# Side-chain changes at the interface between a nanobody and an Ig-like protein

The target was an Ig-like domain-containing protein from Araneoidea, possibly a single domain of it.

Target sequence: MRRNVPQLVLRLGSKLRHFRIQEGNDVYMECDIRANPWVTEIGWMFEGRELHTNVSAGLIISNQSLVLQRVQRTNRGHYTCSASNTEGMGESKPLYLSIQCKYIFVPISASVLHPLIF

Starting nanobody, numbered sequentially along the chain: QVQLQESGGGLVQAGGSLRLTCALSERISKYYALGWFRQPPGKEREFVASLGRFSGNTHYTDSVKGRFTISRDNAENTLYLQMNSLKTEDTAVYYCAALKNYLRTSPEDVDYWGQGTQVTVSS

Backbone model:
Amino acid sequence: MRRNVPQLVLRLGSKLRHFRIQEGNDVYMECDIRANPWVTEIGWMFEGRELHTNVSAGLIISNQSLVLQRVQRTNRGHYTCSASNTEGMGESKPLYLSIQCKYIFVPISASVLHPLIF
Amino acid sequence: QVQLQESGGGLVQAGGSLRLTCALSERISKYYALGWFRQPPGKEREFVASLGRFSGNTHYTDSVKGRFTISRDNAENTLYLQMNSLKTEDTAVYYCAALKNYLRTSPEDVDYWGQGTQVTVSS
Repeated sequence: MRRNVPQLVLRLGSKLRHFRIQEGNDVYMECDIRANPWVTEIGWMFEGRELHTNVSAGLIISNQSLVLQRVQRTNRGHYTCSASNTEGMGESKPLYLSIQCKYIFVPISASVLHPLIF
Repeated sequence: QVQLQESGGGLVQAGGSLRLTCALSERISKYYALGWFRQPPGKEREFVASLGRFSGNTHYTDSVKGRFTISRDNAENTLYLQMNSLKTEDTAVYYCAALKNYLRTSPEDVDYWGQGTQVTVSS
């Protein structure tokens, strides 16, 4: 089999591909990697910045998977996965994570909007 | 133009410490693993230490383990080599390097070199 730099495709988990993601949902992504020889490093990026596991923020990286727990609107944006082997580095195309904000308007007065988590 | 630039070399007594700095272009800092090589007087360039692109993965030549520490500052696009317990055998020109992978330790595998900085360790 021919030696190559890693080739990567970043995808939402299969159950999430046809689902509107709302604030408070859990999201997972999978990084599909083809490489020969196999990769020695895998990395994740959000809006050009490196991601690392941060359990208090609901961010969990494990092998080729990324989990975002209880997503918020600040998690909207472009994600990539990258990997390297002894031949070099590859990077996925960006995946845009769209997150829908929930509002329930409570009629208090005409001048006030009172959003509720729903 | 200049993609890697070393500084911090100088004269130091044996047992002393020195920290080398390598300024990186944004492209080098983002897309490459990084390393330090050295060329002792009259010898070929040799591997010293490397740092993986994504995590804290490091690799060191045996003669510097426990004495040298490679690290980086992503916000400043800067690579460091902290050298402690220096020996006269550490005298060399030190080069920072861009690598395809931190396990690529041959000089022939280096994609980009810095200009080098002299470290001289006197007894």

All structures and binding effects described here were computed, and none was measured experimentally.

## The CDR2 and CDR3 contacts

The first variant was F54S+N57F+L103P. In the nanobody's CDR2, Phe54 lay against target strand residues Glu41, Ile42, Gly43, Ser82, Ala83 and Met89, while Asn57 grazed target Thr40. Leu103 of CDR3 rested on that same threonine. With these swaps, binding was expected to decrease relative to the starting design, which remained the current lead. No reliable pose emerged. Losing two nonpolar contacts was a plausible cause, although no single swap could be blamed.

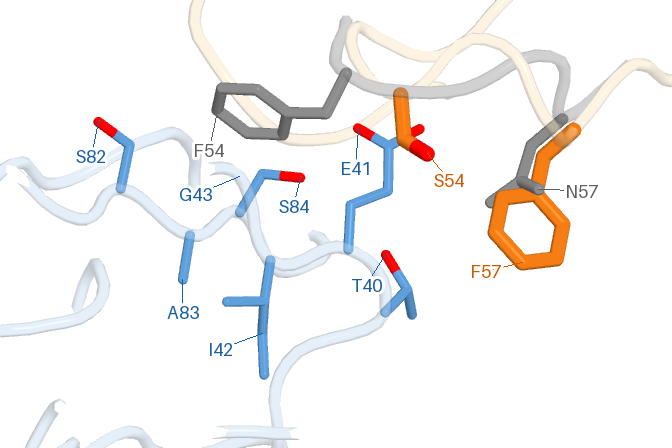
F54S and N57F laid onto the earlier pose near target Thr40 to Gly43 and Ser82 to Ser84, with old side chains gray, new ones orange and target residues blue. Here and below, any dashes link polar atoms that lie close in one sampled model; the text follows the consensus of the predictions, so the two can differ.

Y102I replaced a CDR3 tyrosine that leaned on target Glu41. In the predictions, it appeared to compromise binding severely. The variant could not be placed with confidence, suggesting that a branched aliphatic group was a poor substitute for the flat ring.

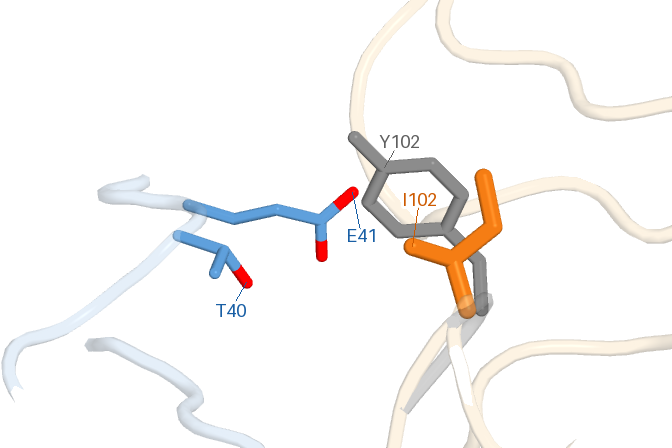
Y102I laid onto the earlier pose beside target Thr40 and Glu41.

## CDR3 and the target's Thr86–Glu87 loop

R104Y removed an arginine that touched target Thr86, hydrogen-bonded to its backbone and formed a salt bridge with Glu87, while lying near the like-charged target Arg3. As modeled, the swap greatly impaired binding and left no dependable pose. Tyrosine's rigid bulk may have fitted badly against this loop.

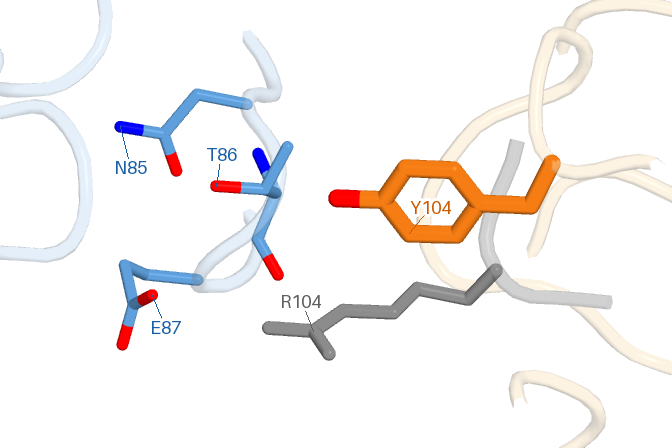
R104Y beside target Asn85, Thr86 and Glu87.

K100S shortened a CDR3 lysine that lay along target Glu87. The variant was predicted to bind far worse, and its position on the target was uncertain. Serine probably could not reach the glutamate, and it offered no complementary charge.

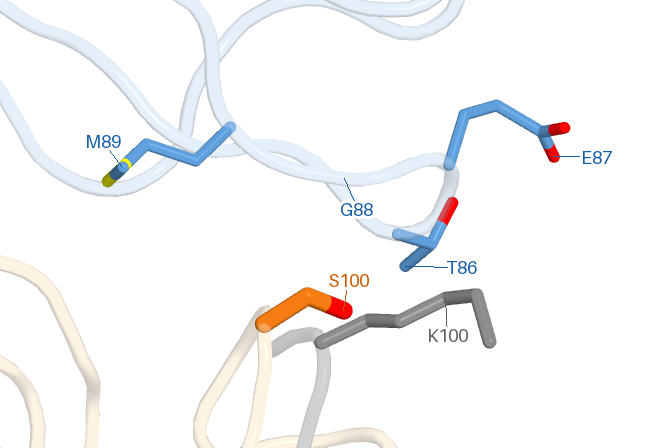
K100S near target residues Thr86 to Met89.

## The strand face and its margins

F54L exchanged the CDR2 ring that spanned the target's strands from Glu41 to Met89 for a smaller hydrophobic group. Recognition of the target was predicted to improve greatly, and this variant became the current lead. Leu54 kept all the former contacts except Gly43, reached Ser84 and made a backbone hydrogen bond to Glu41. The smaller side chain may have let the loop settle closer while still covering the nonpolar patch.

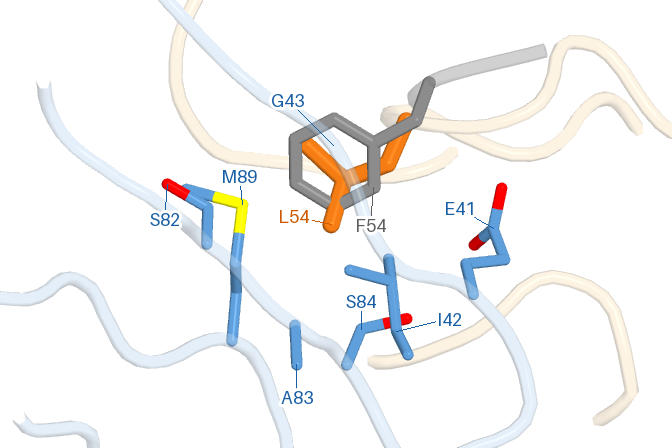
F54L against target Glu41 to Gly43, Ser82 to Ser84 and Met89.

K30R+R104L+E108S altered CDR1 Lys30, which only brushed target Met89, Arg104 with its bonds to target Thr86 and Glu87, and CDR3 Glu108, which had no persistent contact. Binding was expected to increase over the current lead, and all three swaps were carried forward. Arg30 still only brushed Met89, Ser108 made no steady contact, and Leu104 retained just the packing against Thr86. Relief of repulsion from target Arg3 may have helped, but tyrosine had also removed that charge, so shape probably mattered too. The salt bridge to Glu87 seemed dispensable in this setting, although no swap could be credited alone.

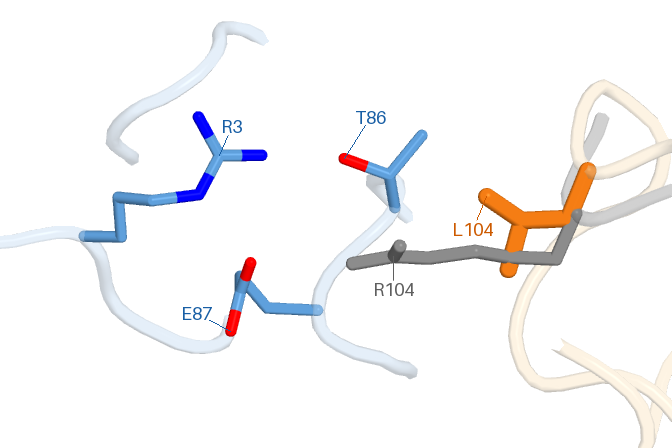
R104L with target Arg3, Thr86 and Glu87.

Y31M+L54P+N101D involved all three CDRs. Tyr31 rested on target Met89, Leu54 covered the strand face and bonded to Glu41 through its backbone, and Asn101 hydrogen-bonded to Thr40, Ser84 and the Asn85 backbone. The calculations indicated that the combination severely compromised binding, and they gave no trustworthy pose. Proline lacks a backbone NH, and aspartate cannot donate hydrogen bonds as an amide does, so either could have contributed, as could the loss of the tyrosine ring.

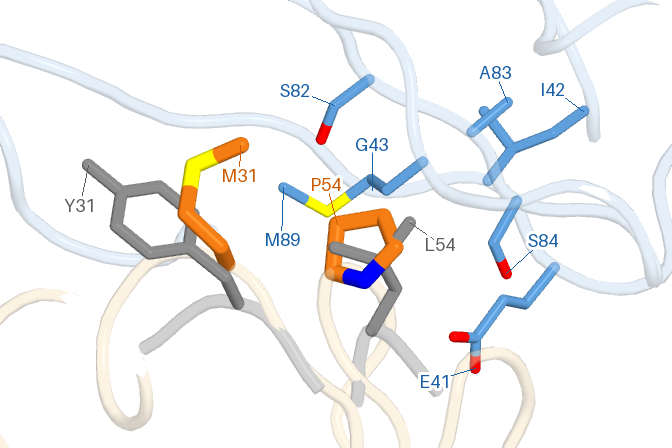
L54P and Y31M near target Glu41 to Gly43, Ser82 to Ser84 and Met89.

## Around target Glu41 and Thr40

S55E replaced a CDR2 serine that touched target Glu41 and hydrogen-bonded to it through both backbone and side chain. In the model, binding was greatly impaired, with no settled pose. The likely cause was the loss of the hydroxyl bond, perhaps compounded by placing one carboxylate beside another.

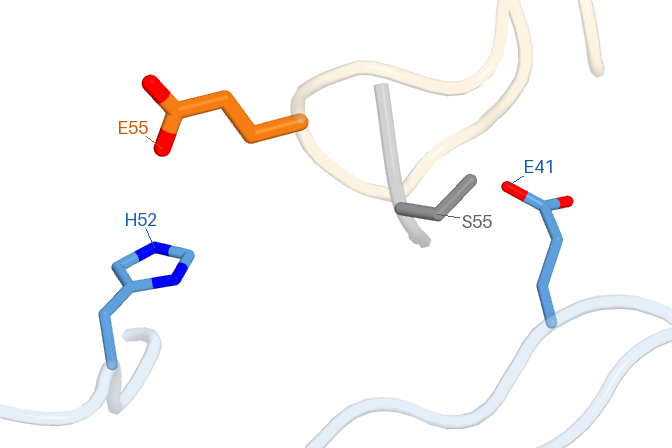
S55E laid onto the earlier pose near target Glu41 and His52.

L34G removed a CDR1 side chain that had no lasting contact with the target. The variant was predicted to bind better and became the current lead. Gly34 made no steady contact either, but the nanobody's framework Asn74 gained a hydrogen bond to target Glu50. An indirect shift in the loops was possible, though the contacts at the swapped site did not explain the gain.

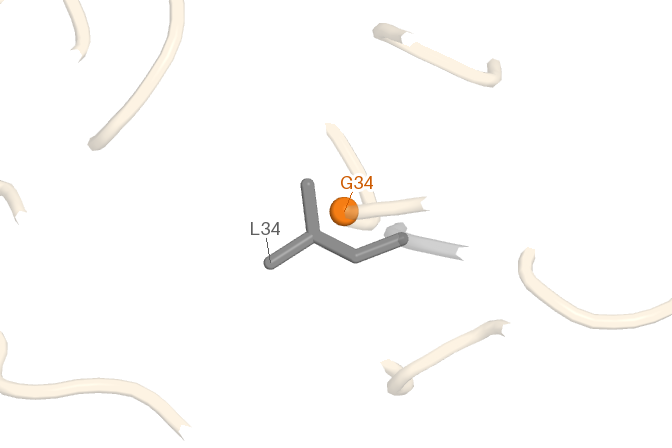
L34G, with no target residue close enough to be drawn.

N101H changed the CDR3 asparagine that bonded to target Thr40, Ser84 and Asn85 and also touched Thr86. Recognition was predicted to deteriorate sharply. His101 kept the bond to Thr40 and lay against Ser84, Asn85 and Thr86, but the other two hydrogen bonds disappeared, and the nanobody's Leu103 lost contact with Thr40. The larger ring apparently could not reproduce the amide's geometry.

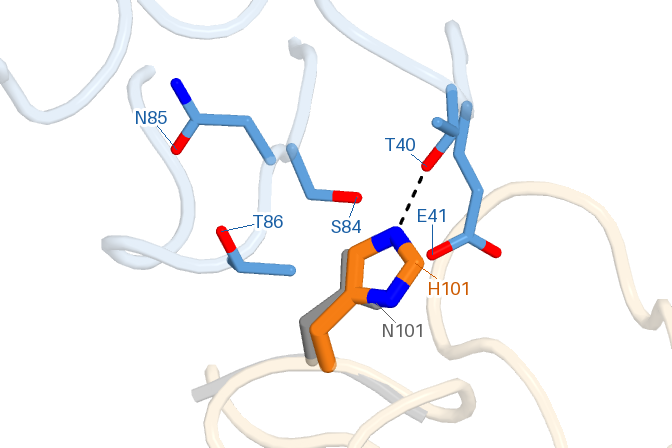
N101H among target Thr40, Glu41, Ser84, Asn85 and Thr86.

S55G removed the side chain of the serine that was doubly bonded to target Glu41. Binding was expected to fall far below that of the current lead, and no convincing pose was found. Since glycine added neither bulk nor charge, the two swaps at this position together pointed to a need for the hydroxyl, although extra loop flexibility may also have played a part.

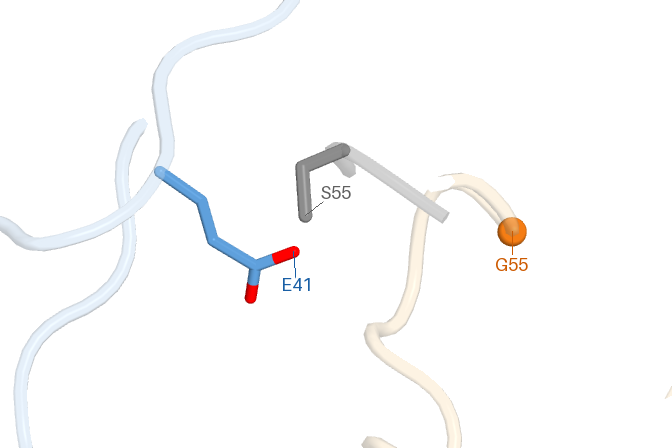
S55G laid onto the earlier pose beside target Glu41.

## The CDR2 turn and the center of CDR3

L54P+G56Y+L104I changed Leu54 on the strand face, Gly56 at the fringe of target Glu41, and Leu104 against target Thr86. By prediction, the set severely compromised binding, and the complex could not be modeled reliably. Proline at position 54 again accompanied a large loss, but crowding by Tyr56 or the different branching of Ile104 could not be excluded.

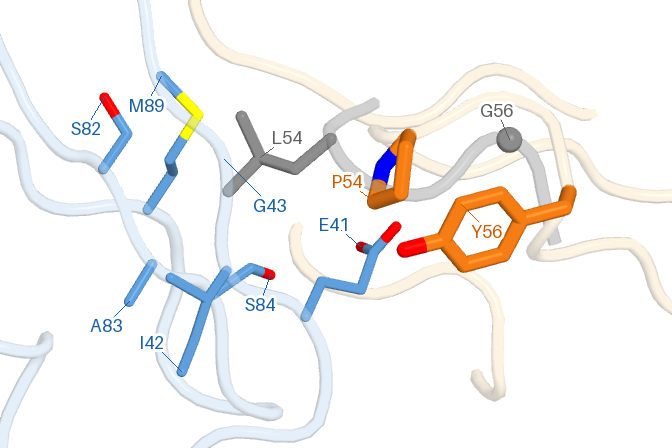
L54P and G56Y laid onto the earlier pose near target Glu41 to Gly43, Ser82 to Ser84 and Met89.

N101L substituted a nonpolar group of similar size for the amide bonded to target Thr40, Ser84 and Asn85. The modeled effect was a large impairment of binding, with no credible pose. Together with the histidine variant, this suggested that the site depended on well-placed hydrogen bonds more than on filled space.

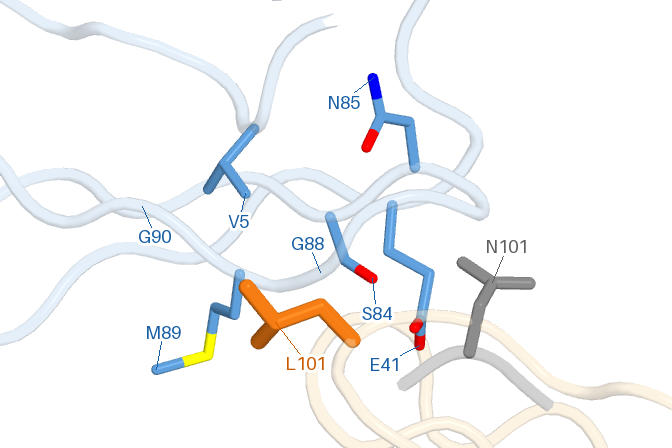
L101 of the N101L variant laid onto the earlier pose near target Glu41, Ser84, Asn85 and Met89.

G52N+L54Y+N101S affected CDR2 Gly52, which grazed target Glu41, along with Leu54 on the strands and Asn101 in its hydrogen-bond network. The variant was predicted to bind far worse, and its placement was unresolved. Serine may have been too short to bridge Asn101's partners, while the other swaps added bulk to CDR2, but these effects could not be separated.

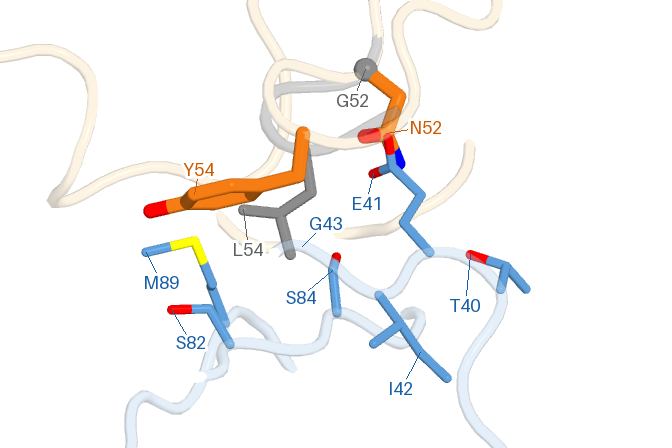
L54Y and G52N laid onto the earlier pose near target Thr40 to Gly43, Ser82, Ser84 and Met89.

R53F+Y102H+L103I replaced CDR2 Arg53, which formed a salt bridge with target Glu50, and the CDR3 residues Tyr102 and Leu103, which rested on target Glu41 and Thr40. Recognition was expected to deteriorate greatly, and the current lead was retained. No secure pose was obtained. Phenylalanine could not preserve the salt bridge, and the CDR3 swaps may have loosened packing, so the cause remained ambiguous.

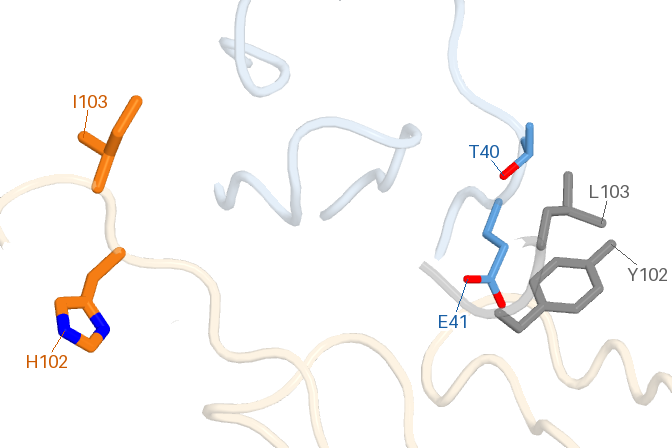
L103I and Y102H laid onto the earlier pose beside target Thr40 and Glu41.

## The complete interface

The best design carried K30R+L34G+F54L+R104L+E108S and was predicted to bind far better than the starting nanobody. Its interface was modeled with confidence, and in this model Arg30 formed a salt bridge with target Glu91.

Final sequence: QVQLQESGGGLVQAGGSLRLTCALSERISRYYAGGWFRQPPGKEREFVASLGRLSGNTHYTDSVKGRFTISRDNAENTLYLQMNSLKTEDTAVYYCAALKNYLLTSPSDVDYWGQGTQVTVSS

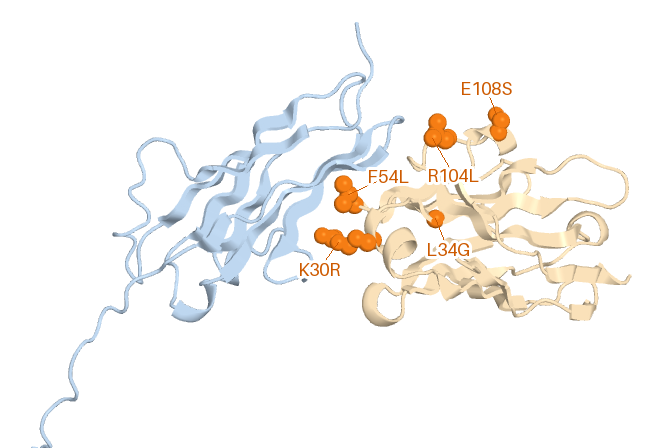
The whole final complex, with the target pale blue, the nanobody pale orange and side chains that differ from the start shown as orange spheres.

The predictions favored a medium-sized hydrophobic residue at nanobody position 54, with leucine preferred to phenylalanine over target Ile42, Ala83 and Met89. They also favored precise polar contacts, namely the Ser55 hydroxyl against target Glu41 and the Asn101 amide among target Thr40, Ser84 and Asn85. Around these, they supported an aromatic Tyr102 on target Glu41 and a long, basic Lys100 beside target Glu87. Tyr31, Arg53 and Leu103 supplied further contacts but were never varied alone, and the benefit of Arg30 or Leu104 was likewise not isolated. Glycine at position 34 helped, apparently indirectly.

The models argued against replacing Ser55 or Asn101, shortening Lys100, and putting isoleucine at position 102 or tyrosine at 104. Proline at position 54 also looked unfavorable, although it was only tried alongside other swaps.